# Nanobody substitutions at a glutaredoxin interface

The target is glutaredoxin from a Marinimicrobia bacterium.

Target sequence: MNQEQKDLVKNTINSNKIFVMLKGTPEQPRCGFSNRVVQVLNHFDVEYSSLNVFDNVELMNLIKEYSNWPTTPQLYVNGELIGGCDIVEELAQNGELKNILDKAK

Starting nanobody, numbered sequentially along the chain: EVQLQASGGGLVQAGGSLRLSCAASGSDVKIVIMAWYRQSPGKERELVAKSAGARPIYADSVKGRFTISNDAAKNTVDLQMNSLKPEDTAVYYCNAEYGDIDDDSDELKSVWGQGTQVTVSS

Computed backbone of the complex, before any changes:
């Protein structure tokens, strides 16, 4: 991954304090895992930006390479990868996700 | 496929320390989540610590006493257990979740290691 590609990934992930890479859109998720993450975020009523991987497969692949995380969705807060669907749900269930999202100011 | 080998268990006095290690070997897959679970007699297996993303997840009963850490060069995950108590007595199991970056299924596969006995005497 060259520096131009690294910069593109960092700008995408940091386009908002909370960023999520999804299959589909927040309004129309296209897979069950992406839908579950969107529902968690809706529950916390937070503002976030998103990438629909079907709109840019090359950028999706760069983000997966950058993070070393092979699945979609991926949730980022303040530029840090929080995890995919299972981790996000685990953090929501144990109460830690609220604290993480509250720090995205 | 992926195989996990857990080690480092044993007998220790209360207040003591142990370090568990879990080594992953096998195919060229991406391991993204490494975890330790434990099971005491008559109880269900419970999460102890999980290393995933930017932040580890700990059970409340071990926070501040246990630390999970990765060594990517050795392909291992360790659990440093300090201030051990008799209630920490259990069989400890490591777990790995993995996937292929080229796989578009978005499902991680899971594999379990053998258990390693930790016994904390009062």
């Amino acid at each position: 991954m060259n520096q131009e590609q690294k910069d593109l990934v960092k700008n995408t992930i940091n386009s908002n304090k909370i960023f999520v890479m999804l299959k589909g859109t927040p309004e129309q998720p296209r897979c069950g895992f992406s839908n579950r993450v969107v529902q968690v975020l809706n529950h916390f009523d937070v503002e976030y930006s998103s990438l629909n991987v079907f709109d840019n497969v090359e950028l999706m692949n760069l983000i997966k390479e950058y993070s070393n995380w092979p699945t979609t969705p991926q949730l980022y807060v303040n530029g840090e990868l929080i995890g995919g669907c299972d981790i996000v749900e685990e953090l929501a269930q144990n109460g830690e996700l609220k604290n993480i999202l509250d720090k995205a100011k | 496929e992926v195989q996990l080998q857990a080690s480092g268990g044993g007998l220790v006095q209360a207040g003591g320390s142990l370090r568990l290690s879990c080594a992953a070997s096998g195919s060229d897959v991406k391991i993204v989540i490494m975890a330790w679970y434990r099971q005491s007699p008559g109880k269900e297996r419970e999460l102890v610590a999980k290393s995933a993303g930017a932040r580890p997840i700990y059970a409340d009963s071990v926070k501040g006493r246990f630390t999970i850490s990765n060594d990517a060069a050795k392909n291992t995950v360790d659990l440093q257990m300090n201030s051990l108590k008799p209630e920490d007595t259990a069989v400890y199991y490591c777990n790995a979740e993995y996937g292929d970056i080229d796989d578009d299924s978005d499902e991680l596969k899971s594999v379990w290691g053998q258990g390693t006995q930790v016994t904390v005497s009062s």

Every structure and binding outcome here is a computational prediction, and none has been measured.

## CDR1 and its neighbouring loops

What happens when the nanobody's Val32, in CDR1, changes to Trp?

Prediction: The mutant is predicted to bind far worse. Val32 rests against the target's Trp69 and Pro70, whereas the mutant cannot be placed reliably on the target. The large indole ring probably has no room beside these two residues. The starting design remains the parent sequence.

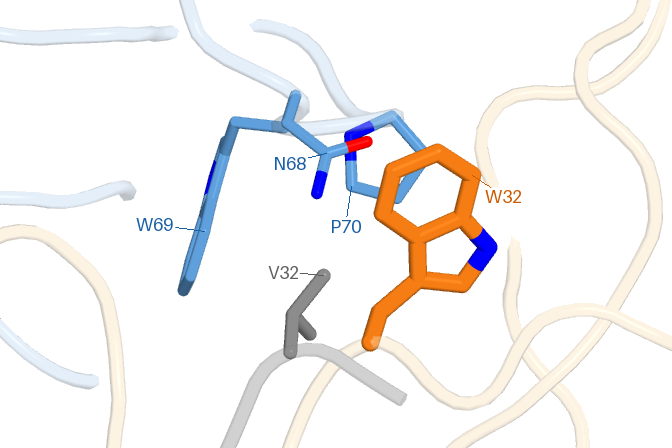
Val32 to Trp beside Asn68, Trp69 and Pro70, with the old side chain gray, the new one orange and target residues blue. Throughout, dashed lines are the polar contacts of just the one model drawn; the description keeps to bonds found in a majority of the models.

How does the nanobody fare with Lys50 to Tyr in CDR2 and Ile101 to Leu in CDR3?

Prediction: Predicted affinity decreases sharply, and the pair is dropped. In the parent sequence, Lys50 forms a salt bridge with the target's Glu90 and Ile101 touches its Pro70. No dependable complex emerges for the mutant. Tyrosine cannot supply the positive charge, a plausible cause, although the two substitutions are not separated here.

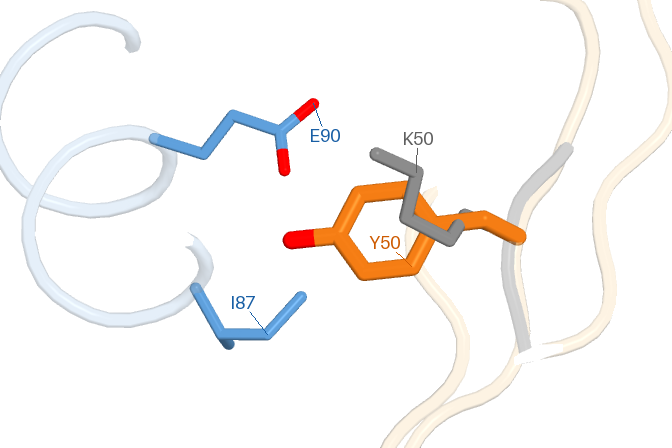
Lys50 to Tyr, overlaid on the parent pose, near the target's Ile87 and Glu90.

What does Ile33 to Val do in CDR1?

Prediction: Predicted affinity is essentially unchanged. Ile33 lies against the target's Trp69 and Ile87, while valine, one carbon shorter, only grazes Trp69. The lost contact has no evident cost, but nothing is gained, so Ile33 stays.

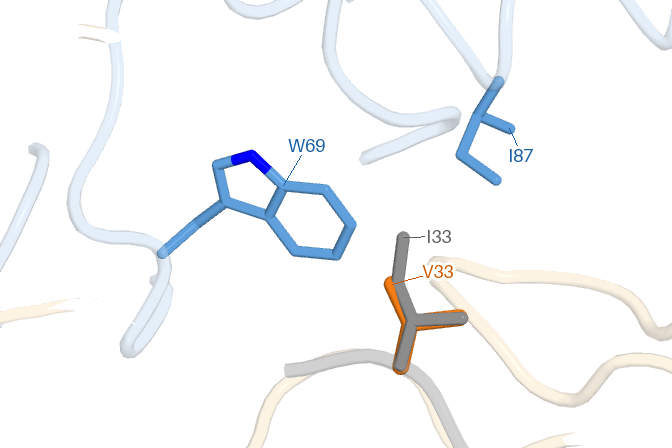
Ile33 to Val with the target's Trp69 and Ile87.

What follows from combining Val32 to Ala with Ile101 to Leu?

Prediction: The pair is predicted to improve binding and becomes the parent sequence. Ala32 keeps the contact with the target's Trp69 but gives up Pro70. Leu101 holds on to Pro70 and also reaches the target's Lys64, whose long side chain offers a partly nonpolar surface. Either substitution could be responsible. Since leucine is tolerated here, Tyr50 looks the likelier problem in the earlier pair.

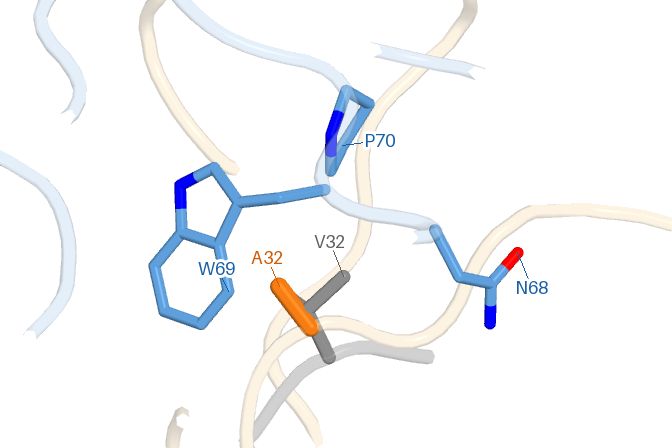
Val32 to Ala next to the target's Asn68, Trp69 and Pro70.

## CDR3 and the target's loops

What is the effect of Gly99 to Leu together with Asp106 to Gly, both in CDR3?

Prediction: These substitutions are predicted to impair binding severely and are not kept. Asp106 makes a salt bridge with the target's Lys23, hydrogen bonds to the Thr72 backbone and touches Phe33, Thr71 and Thr72. Gly99 just brushes the target's Pro70. The mutant's position on the target is uncertain. Glycine removes the carboxylate at 106, while leucine at 99 may crowd the loop, and either could matter.

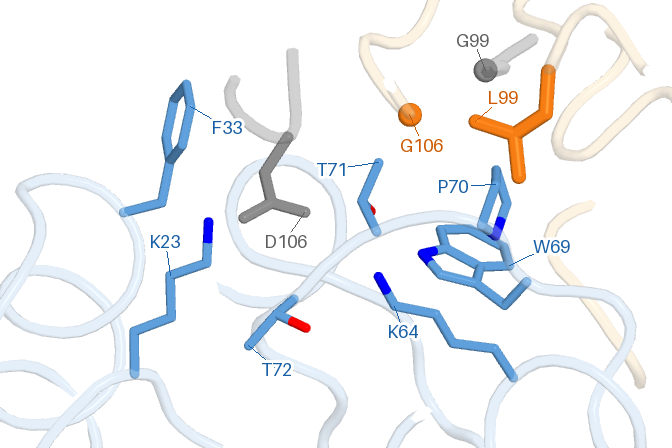
Asp106 to Gly and Gly99 to Leu, overlaid on the parent pose, with target residues including Lys23, Phe33, Pro70, Thr71 and Thr72.

What if Leu108 in CDR3 changes to Phe?

Prediction: The mutant is predicted to bind much more weakly, so Leu108 stays. Leucine sits against the target's Thr71, but with phenylalanine the model finds no convincing arrangement. Both are hydrophobic, which suggests that the size or flat shape of the ring is the obstacle.

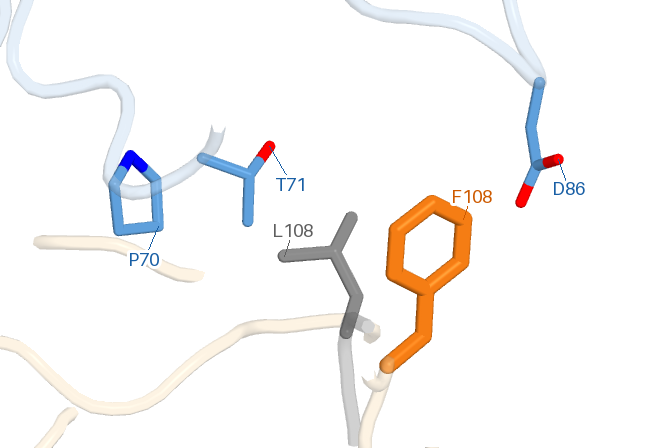
Leu108 to Phe, overlaid on the parent pose, near the target's Pro70, Thr71 and Asp86.

How do Lys50 to Asn and Leu101 to Tyr affect the design?

Prediction: Predicted affinity decreases steeply, and the parent sequence stands. Lys50 pairs with the target's Glu90 and Leu101 lies against its Lys64 and Pro70, whereas the mutant yields no trustworthy complex. Neutral asparagine cannot form the salt bridge, and tyrosine may be too bulky at 101. Both mutants lacking the charge at 50 fare badly, though each carries a second substitution.

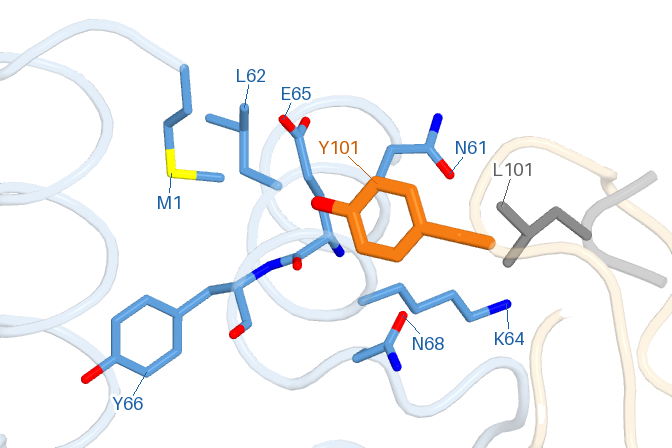
Leu101 to Tyr, overlaid on the parent pose, among target residues including Asn61, Lys64, Glu65 and Asn68.

## CDR2 and the loops on either side

What does Arg55 to Val do in CDR2?

Prediction: This mutant is predicted to bind more tightly and is carried forward. Both side chains touch the target's Ile100, and elsewhere the nanobody's Asp104 loses a backbone hydrogen bond to the target's Lys23, so the contacts alone do not explain the gain. A compact nonpolar residue may suit the neighbourhood of Ile100 better than a long, charged one.

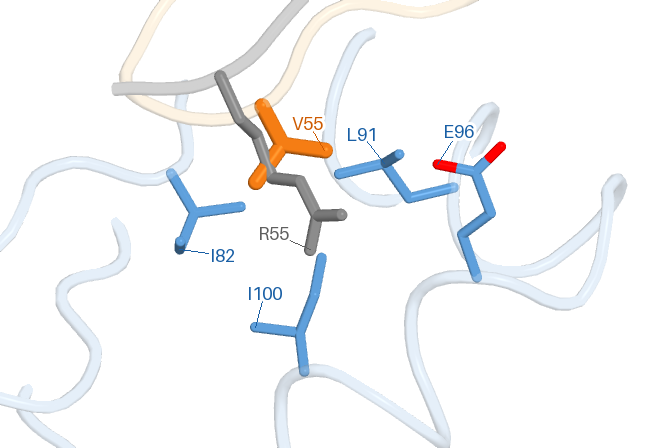
Arg55 to Val with the target's Ile82, Leu91, Glu96 and Ile100.

What happens with Ile31 to Val in CDR1?

Prediction: The mutant is predicted to bind about as well as the parent sequence. Ile31 has no consistent contact with the target, and valine only skims its Asn68. This fits a position at the margin of the interface. The substitution is set aside.

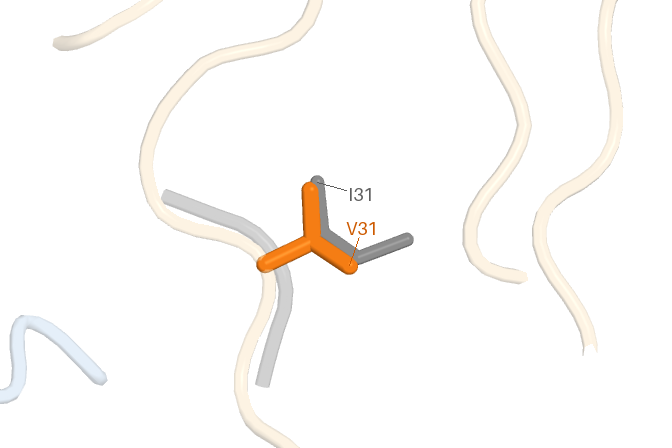
Ile31 to Val, with no target residue close enough to be drawn.

What comes of Ile57 to Ala in CDR2 plus Asp106 to Thr in CDR3?

Prediction: The pair is predicted to impair binding greatly and is discarded. Ile57 covers the target's Ile87, Glu90 and Leu91, while Asp106 engages its Lys23, Phe33 and Thr72. The mutant has no well-defined binding mode. Alanine removes most of a hydrophobic side chain and threonine lacks the charge for Lys23, so two separate anchors may be weakened at once.

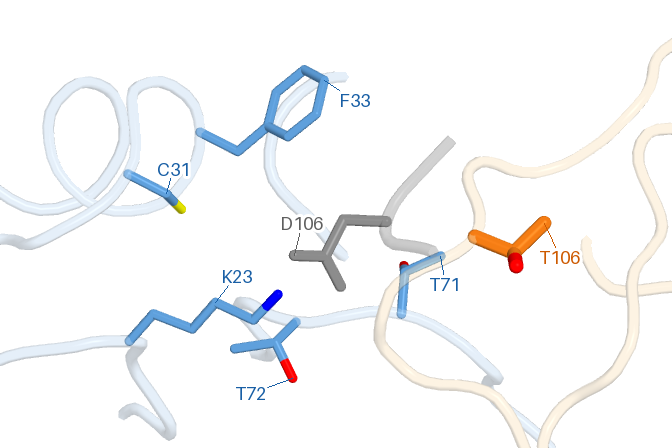
Asp106 to Thr, overlaid on the parent pose, near the target's Lys23, Cys31, Phe33, Thr71 and Thr72.

How does CDR3 respond to Gly99 to Pro with Ser105 to Gln?

Prediction: The mutant is predicted to bind worse and is not adopted. Pro99 presses against the target's Pro70, which glycine only brushes, while Gln105 loses serine's faint contact with Thr71. The nanobody's Ala32 also gains contact with Pro70, and its Asp106 with Thr71. These additions do not account for the decline. Proline may restrict the loop unfavorably, but its effect is not isolated.

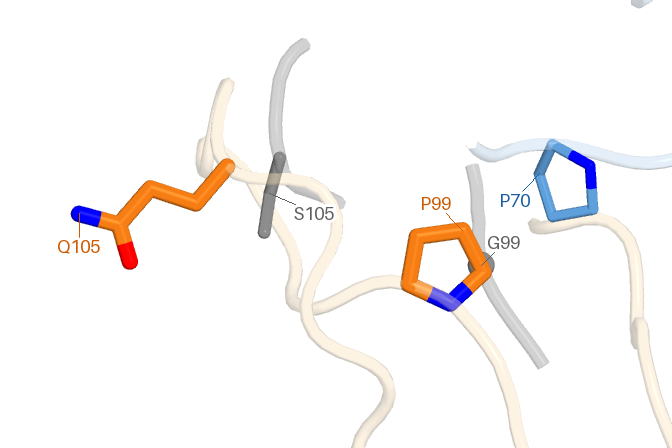
Gly99 to Pro and Ser105 to Gln with the target's Pro70.

What about Ile33 to Arg in CDR1 with Ala52 to Leu in CDR2?

Prediction: A large decrease in affinity is predicted, and neither substitution is kept. Ile33 and Ala52 both nestle against the target's Trp69 and Ile87, and the mutant cannot be positioned with any certainty. Arginine brings a charge to this hydrophobic patch and leucine adds bulk, so poor polarity, crowding or both may be at work.

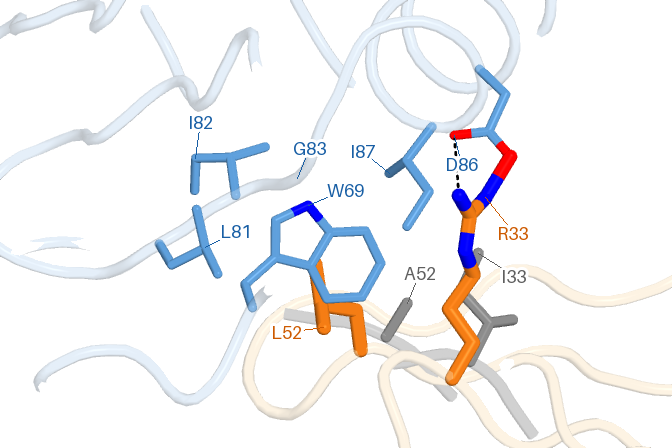
Ala52 to Leu and Ile33 to Arg among target residues including Trp69, Leu81, Asp86 and Ile87.

## The CDR2 face and adjoining CDR1

What is the result of Gly53 to Lys and Ile57 to Met, both in CDR2?

Prediction: The mutant is predicted to bind far more weakly, leaving the parent sequence unchanged. Gly53 lightly touches the target's Trp69, Leu81 and Ile82. Lysine makes fuller contact with Trp69 and Leu81 and hydrogen bonds to the Ser67 backbone. Met57 keeps Leu91 but loses Ile87 and Glu90.

Two other links vanish: the backbone hydrogen bond between the nanobody's Ala54 and the target's Leu81, and the salt bridge between framework Lys63 and the target's Glu96. One or both substitutions may shift CDR2 enough to outweigh the new contacts.

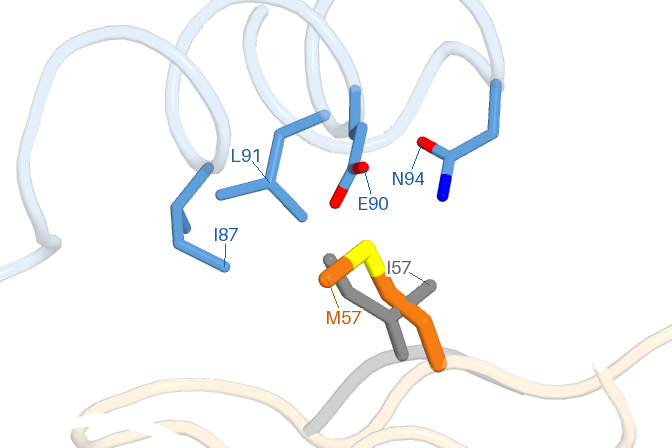
Ile57 to Met with the target's Ile87, Glu90, Leu91 and Asn94.

What does Val55 to Leu do?

Prediction: Predicted affinity decreases, so Val55 stays. Both residues touch the target's Ile100, and the contacts reveal no cause. With valine ahead of both arginine and leucine, the site seems to prefer a short, beta-branched side chain, and hydrophobicity alone appears insufficient.

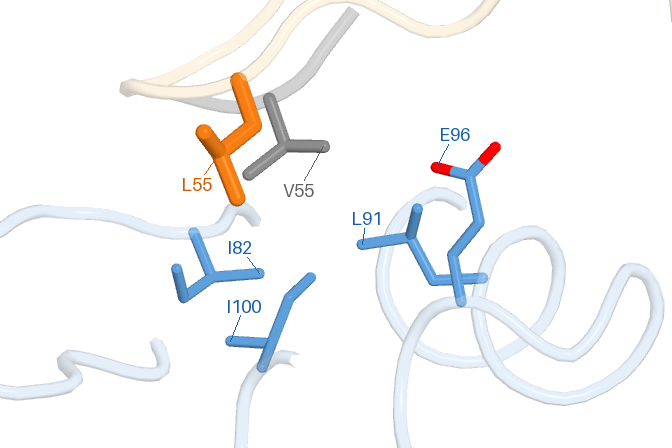
Val55 to Leu near the target's Ile82, Leu91, Glu96 and Ile100.

What happens when Lys50 changes to Arg?

Prediction: The substitution is predicted to impair binding and is dropped. Arginine preserves the salt bridge with the target's Glu90 but loses lysine's close packing against that residue. The setback is smaller than in the pairs containing Tyr50 or Asn50, consistent with both charge and shape mattering.

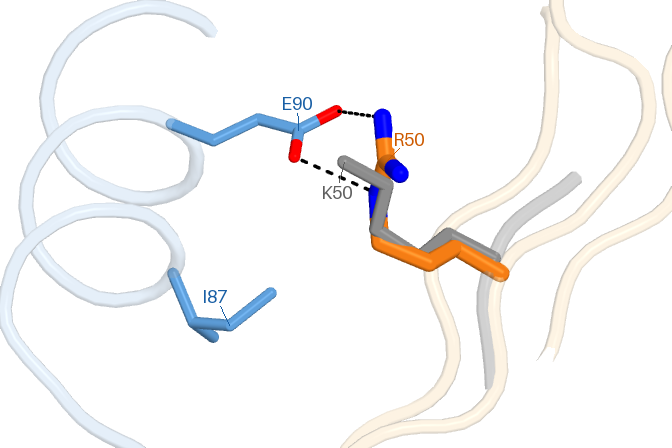
Lys50 to Arg beside the target's Ile87 and Glu90.

How does Ile31 to Val fare alongside Pro56 to Thr in CDR2?

Prediction: This mutant is predicted to bind better and becomes the parent sequence. Val31 again skims the target's Asn68, and Thr56, like proline, only grazes its Glu96. The larger changes are next door: the nanobody's Val55 trades the target's Ile100 for Ile82 and Leu91, while Ile57 loses contact with Ile87.

Val31 alone makes no clear difference, which points to Thr56, by itself or in combination. Removing proline's ring may let CDR2 settle differently against the hydrophobic surface.

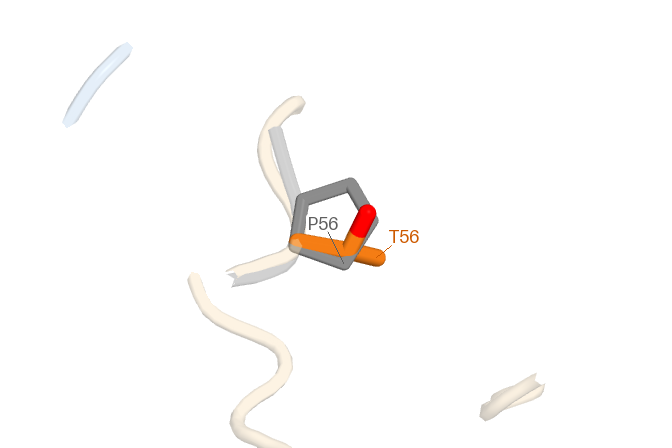
Pro56 to Thr, with no target residue near enough to be drawn.

What follows from Ile33 to Leu with Gly53 to Ile?

Prediction: Predicted affinity decreases greatly, and the pair is rejected. Leu33 keeps the target's Ile87 but loses Trp69. Ile53 makes only glancing contact with the target's Trp69 and Leu81, as glycine does, and now with Ser67.

The nanobody's Leu101 gains contact with Asn68, and its Asp106 sits more closely against Lys23. However, its Lys30 loses a hydrogen bond to Asn68, Lys50 loses packing against Glu90, and Ala52 leaves Ile87. As with Lys53, a side chain at 53 may disturb the fit, though Leu33 could contribute.

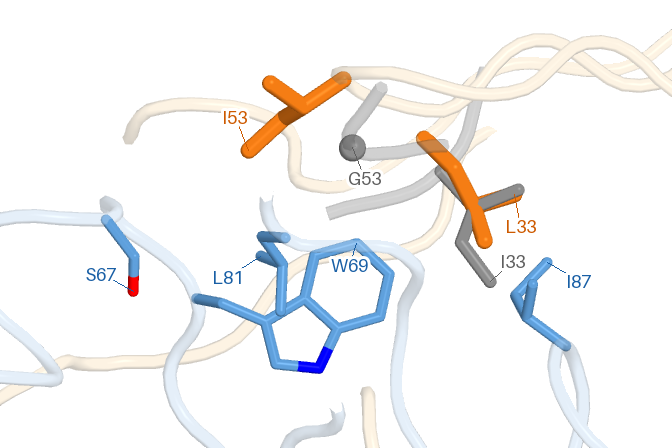
Ile33 to Leu and Gly53 to Ile with the target's Ser67, Trp69, Leu81 and Ile87.

## The whole interface

The best design carries Ile31 to Val, Val32 to Ala, Arg55 to Val, Pro56 to Thr and Ile101 to Leu. It is predicted to bind far better than the starting nanobody, with a confidently modelled interface.

Final sequence: EVQLQASGGGLVQAGGSLRLSCAASGSDVKVAIMAWYRQSPGKERELVAKSAGAVTIYADSVKGRFTISNDAAKNTVDLQMNSLKPEDTAVYYCNAEYGDLDDDSDELKSVWGQGTQVTVSS

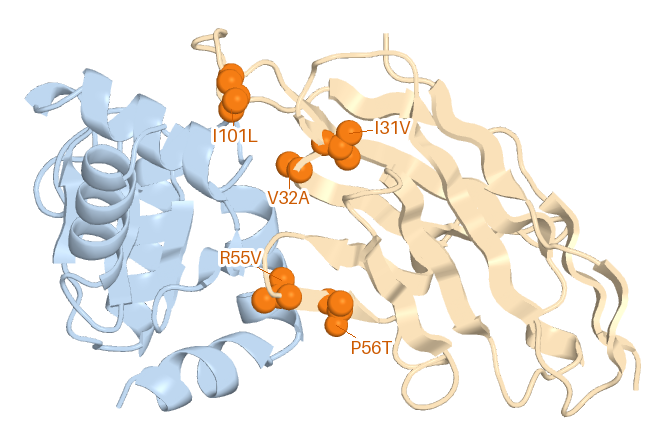
The final complex, with the target pale blue, the nanobody pale orange and side chains that differ from the start as orange spheres.

The predictions favor modest nonpolar side chains against this target. Its Trp69 is met by the nanobody's Ala32, Ile33 and Ala52, with the latter two also covering Ile87 and valine tolerated at 33. The target's Ile82 and Leu91 suit Val55, with Ile57 sharing Leu91 and Thr56 between the two. In CDR3, leucines at 101 and 108 flank the target's Pro70.

Around this core, the predictions favor keeping Lys50 for the target's Glu90 and Asp106 for its Lys23 and Thr72 backbone. The nanobody's Lys30, Ala54 backbone and Lys63 add polar links to Asn68, Leu81 and Glu96, respectively, although these positions are never varied.

The clearest things to avoid are bulky aromatics at 32 and 108, longer side chains at 55, and arginine at 50. Removing the charge at 50 or 106, replacing Gly53 or Gly99, and altering Ala52 or Ile57 also look unfavorable, though that evidence comes only from paired substitutions.